The starting design was a 64-residue, three-helix minibinder lying across the β-sheet of ribosome-associated protein Y (PSrp-1) from Bacteroidota. All structures and effects described here were computed, and none was measured by experiment.

Target sequence: MKITVQAMGLTPHQPLEEYLDKKLNKLDTFYDKILECQVFLKVENTSEKENKTTEIILAVPGDDIVVKKTCATFEEAIDKCYDIAKKLLIKKKEKN

Starting design: SFLARFIYHMKQAKLRGLEGVTPEEKEMFRELDRAHDENDNEEINRLVRKYRPLVEEFVRREEQ

Computed backbone of the complex, before any changes:
């Protein structure tokens, strides 16, 4: 699956990019028609502890899947996005 | 995907302080922001369809 990462005002370190790639490529096992995956990473301009936002857009036939989570770490936000995306992909496959 | 291109350009426009963004586009962005914050996939896609001509013009302008 083609994964494109856009870091908004930050430079993600290599272990984070590897975590993203490994985690999100697992989504192919639940739905075989994912055309591409766009990822946005942002540190929100706030003093709150939970300020790491991940947004994932999966290009699929029909309506795209968009998931956004803000957590204390990017890894946690990615995990939560993955869980929601997995459920939506399974639901989409069952409808076909 | 077209939605991913639109969301990319919308985020870049916000980083510029919405420079060059029309009042109608700003209102559209406010509606989309609420849907994104709620993770309402059906609403996000509905809004992009509702605002399709505006979304297409915005993307076309940003990609010139």
């Amino acid at each position: 699956m083609k994964i494109t990462v856009q870091a908004m005002g930050l430079t993600p370190h290599q272990p984070l990019e590897e975590y993203l790639d490994k985690k999100l490529n697992k989504l192919d096992t639940f739905y075989d028609k994912i055309l591409e995956c766009q990822v946005f990473l942002k540190v929100e301009n706030t003093s709150e502890k939970e300020n790491k936002t991940t947004e994932i857009i999966l290009a699929v036939p029909g309506d795209d899947i968009v998931v956004k989570k803000t957590c204390a770490t990017f890894e946690e936000a990615i995990d939560k996005c993955y869980d929601i995306a997995k459920k939506l992909l399974i639901k989409k496959k069952e409808k076909n | 995907s077209f939605l991913a291109r639109f969301i990319y350009h919308m985020k870049q426009a916000k980083l510029r302080g919405l420079e060059g963004v029309t009042p109608e586009e700003k209102e559209m962005f406010r509606e989309l922001d609420r849907a994104h914050d709620e993770n309402d996939n059906e609403e996000i896609n509905r809004l992009v369809r509702k605002y399709r001509p505006l979304v297409e013009e915005f993307v076309r302008r940003e990609e010139q």

The binder's first helix rested on the sheet, with A4 against target Q38 and I57, I7 against target F40, I57 and V66, and Y8 against target Q6 and F40. Binder K11 and L15 met target M8, and K11 also formed a salt bridge with target E55. At the binder's N-terminus, S1 hydrogen-bonded to target E36 and D64. Further along, binder N39, N41 and N45 hydrogen-bonded to the target backbone at K68, V66 and D64, respectively, flanked by salt bridges from binder D37 to target K68 and binder R49 to target D63.

The binder bearing N41I was predicted to engage the target less tightly than the starting design. In the third helix, N41 had lain against target I65 and V66 while bonding to the V66 backbone. An isoleucine side chain cannot make that bond, which may explain the loss, although the mutant could not be placed reliably on the target.

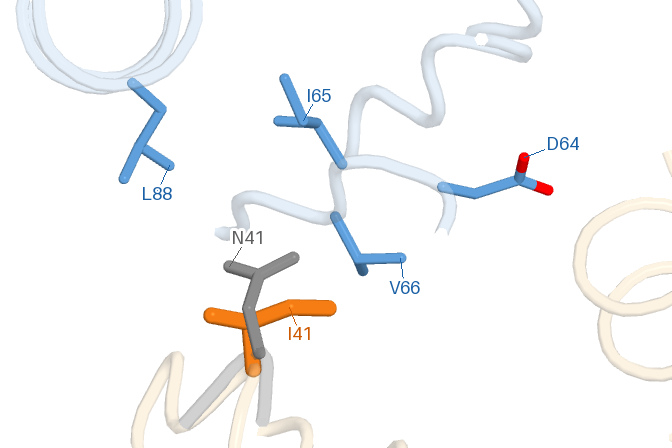
N41I beside target D64, I65, V66 and L88, with the old side chain in gray, the new one in orange and target residues in blue. These views use one predicted model apiece and draw its polar contacts as dashes; the discussion ignores those that don't recur across predictions.

Q12R was probably indistinguishable from the starting design in predicted binding. Both glutamine and arginine at this first-helix position only grazed target M8, so the added charge found no partner. The substitution was not kept.

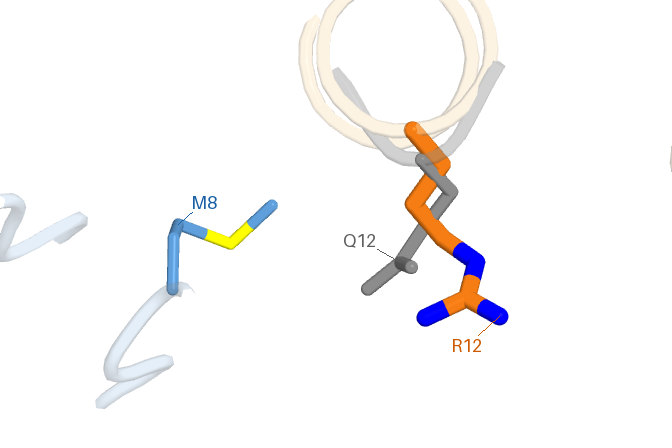
Q12R near target M8.

When N45H went into the binder, predicted affinity rose sharply. Histidine preserved this third-helix position's hydrogen bond to the target D64 backbone and extended its packing from target D63 to D64 as well, while binder L3 drew away from D64. The ring plausibly covered this acidic loop better while still offering a polar nitrogen. This mutant became the best design so far.

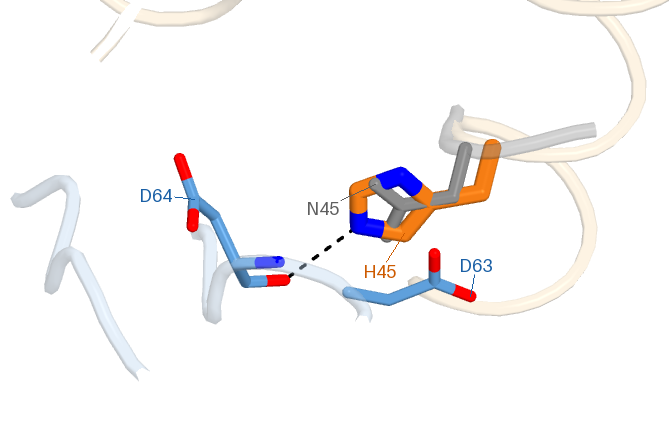
N45H with target D63 and D64.

Against the target, the L3E/A4F/K11R/N41M form was predicted to perform far worse than the best design so far. No dependable pose emerged. Phenylalanine may have crowded the space A4 occupied against target Q38 and I57, glutamate may have repelled target D64, and methionine lacked the amide of binder N41. None could be blamed individually, and the set was dropped.

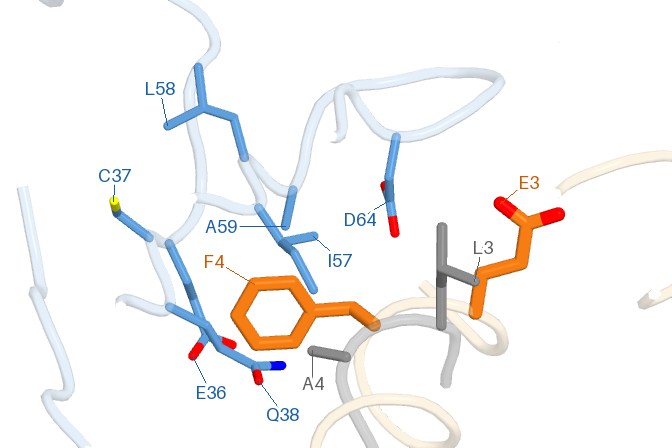
A4F and L3E among target E36, Q38, I57, A59 and D64.

Mutant N41Q behaved as a weaker binder in the predictions than the N45H design it came from. Glutamine still bonded to the target V66 backbone, but it leaned on target L88 instead of V66. Keeping the amide was apparently not enough, and the shorter reach of asparagine seemed to matter too.

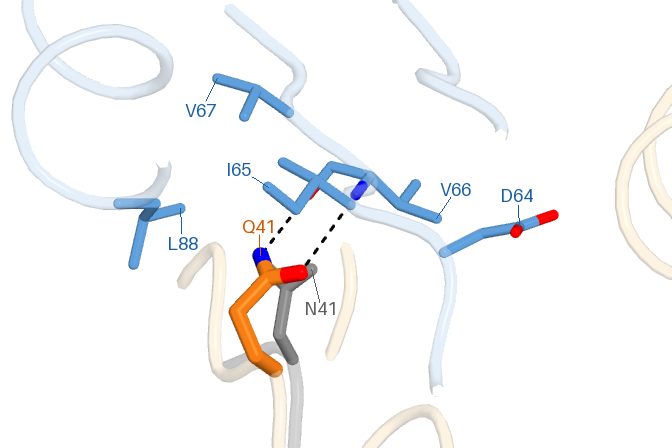
N41Q with target I65, V66, V67 and L88.

The predicted outcome of K14Q for target engagement was a loss relative to the best design so far. Neither side chain at this first-helix position made lasting contact with the target. Binder K11 came close to the like-charged target K68, but the contacts offered no firm explanation.

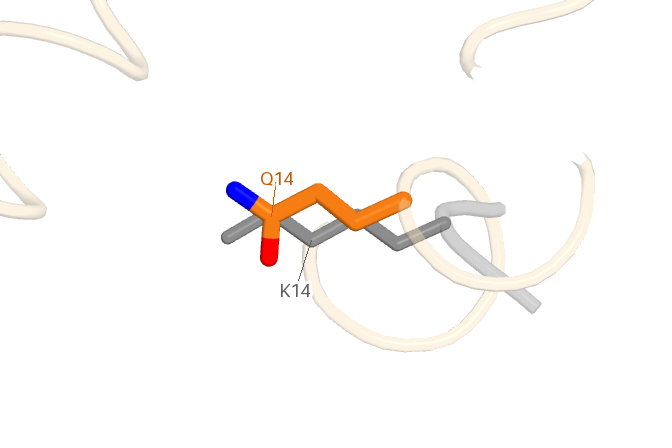
K14Q, with no target residue near enough to draw.

The binder bearing Y8W/K11R/L15M/I44G was predicted to engage the target far more tightly than the best design so far. Tryptophan retained the contacts with target Q6 and F40 and also reached target M8, against which binder R11 and M15 lay as their predecessors had. Arginine kept the salt bridge to target E55, though it left target F40 and sat near the positive target K68. In the third helix, glycine gave up the contact I44 had made with target V66. Broader coverage of the nonpolar patch by tryptophan was a plausible source of the gain, but no substitution was tested alone. All four were carried forward with N45H.

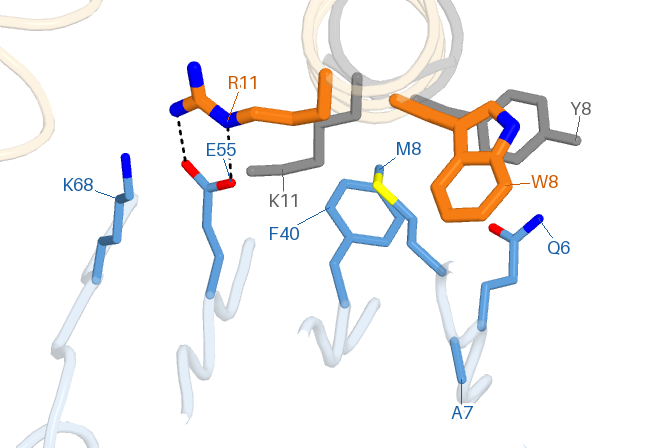
K11R and Y8W with target Q6, M8, F40, E55 and K68.

R11Y came out probably level with this new best design in predicted binding. Tyrosine replaced the salt bridge to target E55 with a hydrogen bond and lay against target M8, F40 and K42. Binder H36 gained contacts with target E55 and V66, while binder A4, I7 and W8 lost target I57, V66 and M8, respectively. Gains and losses seemed to cancel, suggesting that a positive charge was dispensable here. Arginine stayed.

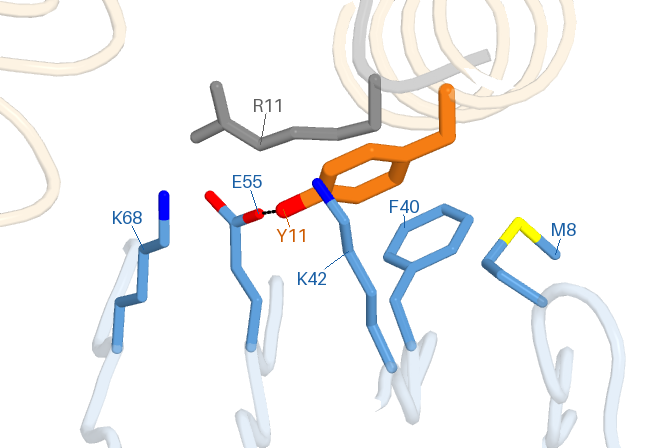
R11Y among target M8, F40, K42, E55 and K68.

With W8T/M15I/N39Q/H45N in the binder, predicted affinity fell far below that of the best design so far. The mutant had no trustworthy pose from which to read contacts. It undid the favorable histidine at the target's D63–D64 loop and removed the large ring over target Q6, M8 and F40, and either change could have contributed.

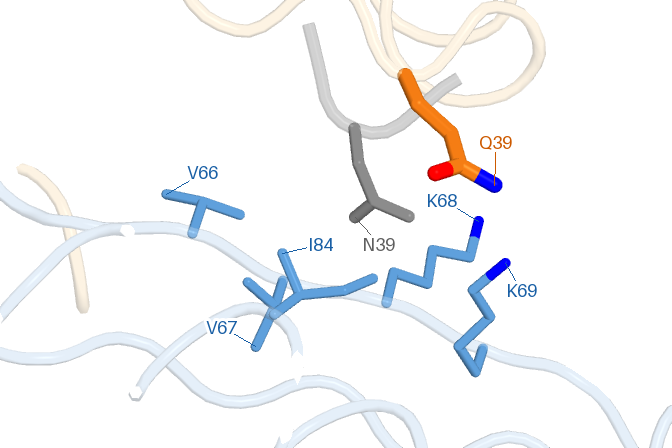
N39Q, laid onto the earlier design's pose, with target V66, V67, K68, K69 and I84.

The S1P/D37N/N41D/H45W form performed far worse in the calculations than the best design so far, and its position on the target was uncertain. Every substitution altered a polar contact. Proline lacked serine's hydrogen-bond donors, asparagine could not form the salt bridge to target K68, aspartate could not donate a bond to the target V66 backbone, and tryptophan may have been too bulky beside target D63 and D64. Their separate costs remained unknown.

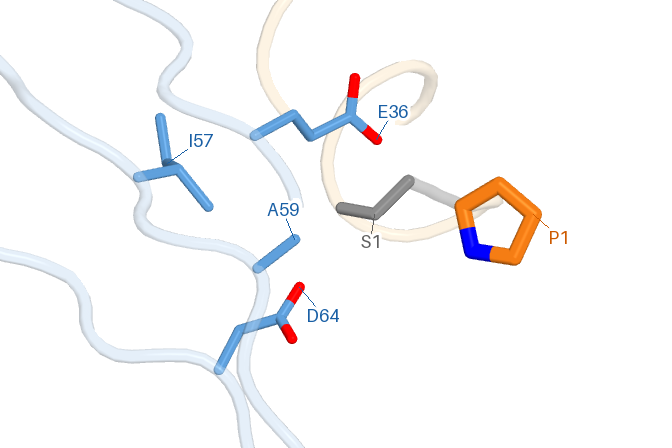
S1P, overlaid on the earlier design's pose, with target E36, I57, A59 and D64.

Mutant S1K/W8Q/N39V/N41I was modelled as a severely compromised binder next to the best design so far, again without a reliable pose. Valine and isoleucine replaced the asparagines that had bonded to the target backbone at K68 and V66, and an exposed strand backbone is probably poorly served by nonpolar side chains. Losing the binder's S1 hydroxyl and W8 ring may have added to the damage.

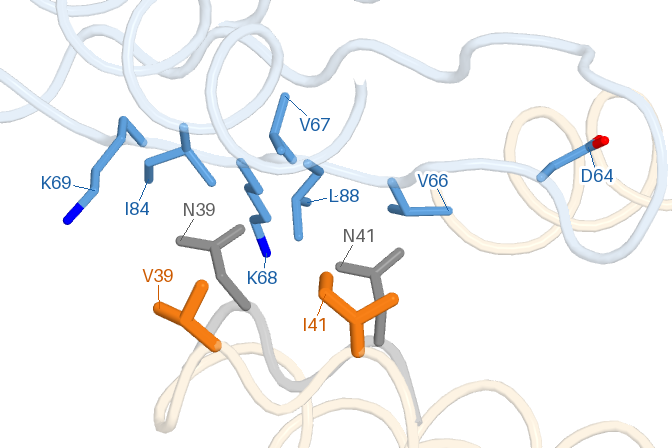
N41I and N39V, placed on the earlier design's pose, with target V66, V67, K68, I84 and L88.

The predicted outcome of N41Q, now made in the best design so far with its five substitutions, was a large loss. As before, glutamine held the target V66 backbone but shifted its packing to target L88. Despite some new contacts along the first helix, binder A4 lost target Q38 and I57, and binder I7 lost target F40. One extra methylene thus appeared able to disturb the seating of a different helix.

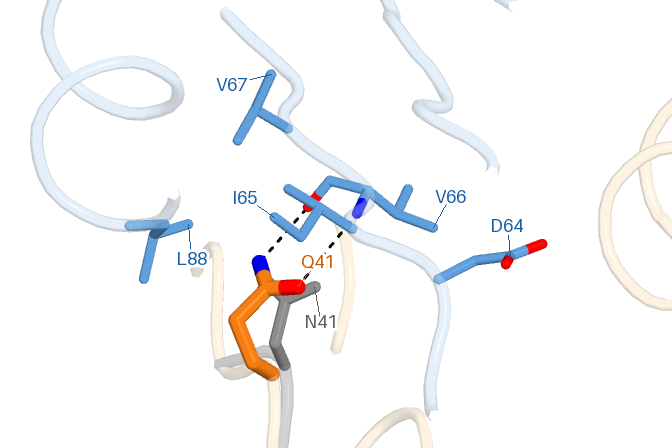
N41Q alongside target D64, I65, V66, V67 and L88.

The binder bearing V55I was predicted to hold the target far less tightly than the best design so far. This third-helix position had no stable target contact in either form. Binder A4, I7 and W8 lost target I57, V66 and M8, respectively, but R11Y had shed the same contacts without penalty, so they did not explain the drop. Altered packing within the binder was one possibility.

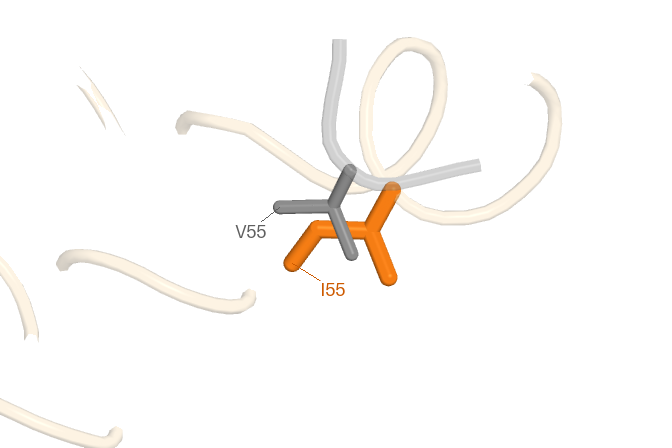
V55I, with no target residue within drawing range.

S1F/W8T/Q12F/N39Q was flagged by the predictions as probably far looser than the best design so far. Binder F1 lost serine's bonds to target E36 and D64, and T8 touched only target F40. Binder F12 reached target Q6, and Q39, in the binder's loop, bonded to the target backbone at both V66 and K68. Those additions evidently did not compensate in a mutant that also lost binder A4's contact with target Q38, I7's with target F40 and R49's salt bridge to target D63.

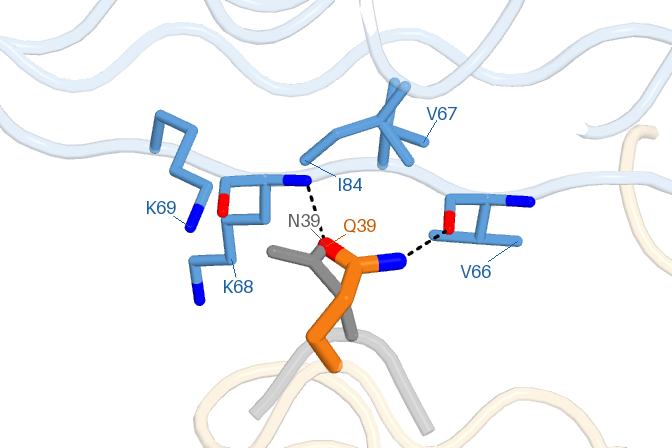
N39Q next to target V66, V67, K68, K69 and I84.

When L3F/I7L/W8V/R11K was put into the best design so far, computed affinity fell steeply. Binder F3 settled against target D64 and V66, and K11 kept the salt bridge to target E55. However, binder L7 retained only target I57, V8 met target Q38 in place of Q6, M8 and F40, and A4 left its usual site. The first helix seemed to have slipped on the sheet, though no single substitution could be held responsible.

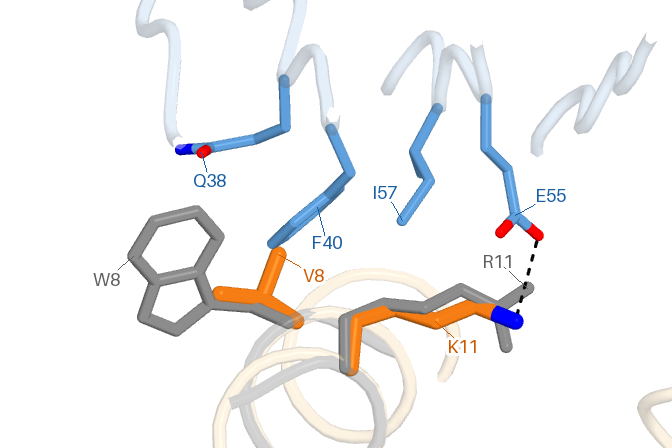
W8V and R11K, with the old binder laid onto the new pose, near target Q38, F40, E55 and I57.

Against the target, the W8Y/M15L/L32F/H36R form was predicted to do worse than the best design so far. Tyrosine kept only target Q6, while leucine still met target M8. In the binder's second helix, F32 made no persistent target contact, and R36 gained a salt bridge to target E55 but approached the positive target K68. Binder R11 moved from target M8 to F40, which binder I7 no longer touched. Thinner coverage of the nonpolar patch may have contributed, and the set was not kept.

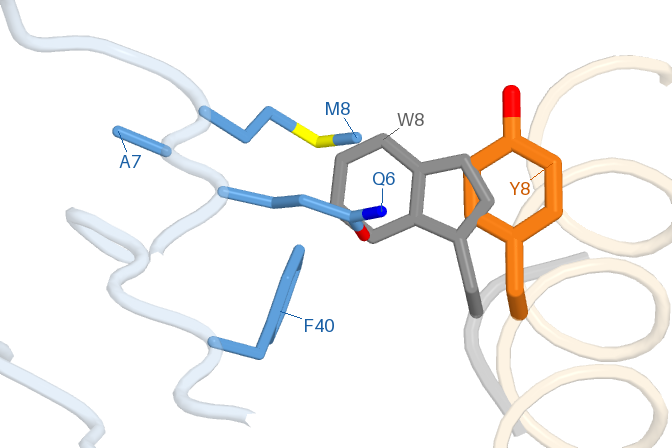
W8Y with target Q6, A7, M8 and F40.

The best design overall carried Y8W/K11R/L15M/I44G/N45H. It was predicted to bind far better than the starting design, with a confidently modelled interface.

Final design: SFLARFIWHMRQAKMRGLEGVTPEEKEMFRELDRAHDENDNEEGHRLVRKYRPLVEEFVRREEQ

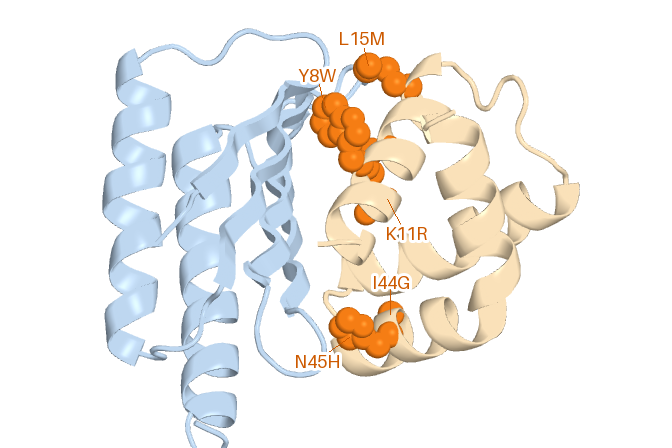
The final complex, with the target in pale blue, the binder in pale orange and the side chains that differ from the start as orange spheres.

On the target's sheet, the predictions favored covering M8, F40 and I57 with a small residue at binder position 4, isoleucine at 7, a large aromatic at 8 and a nonpolar side chain at 15, although these preferences came from combined substitutions. Binder position 11 accepted either arginine or tyrosine as a partner for target E55. Along the target's D63–K68 stretch, they favored side chains that hydrogen-bond to backbone. Asparagine at binder position 41 and histidine at 45 had the clearest support, with binder N39 and the D37 and R49 salt bridges retained beside them and S1 bonding nearby. A side chain at binder position 44 was not required in the final design. The predictions argued against lengthening binder N41 or making it nonpolar, against combinations that shrank W8 or pulled I7 off target F40, and against assuming that binder residues outside the interface, such as K14 and V55, were free to change.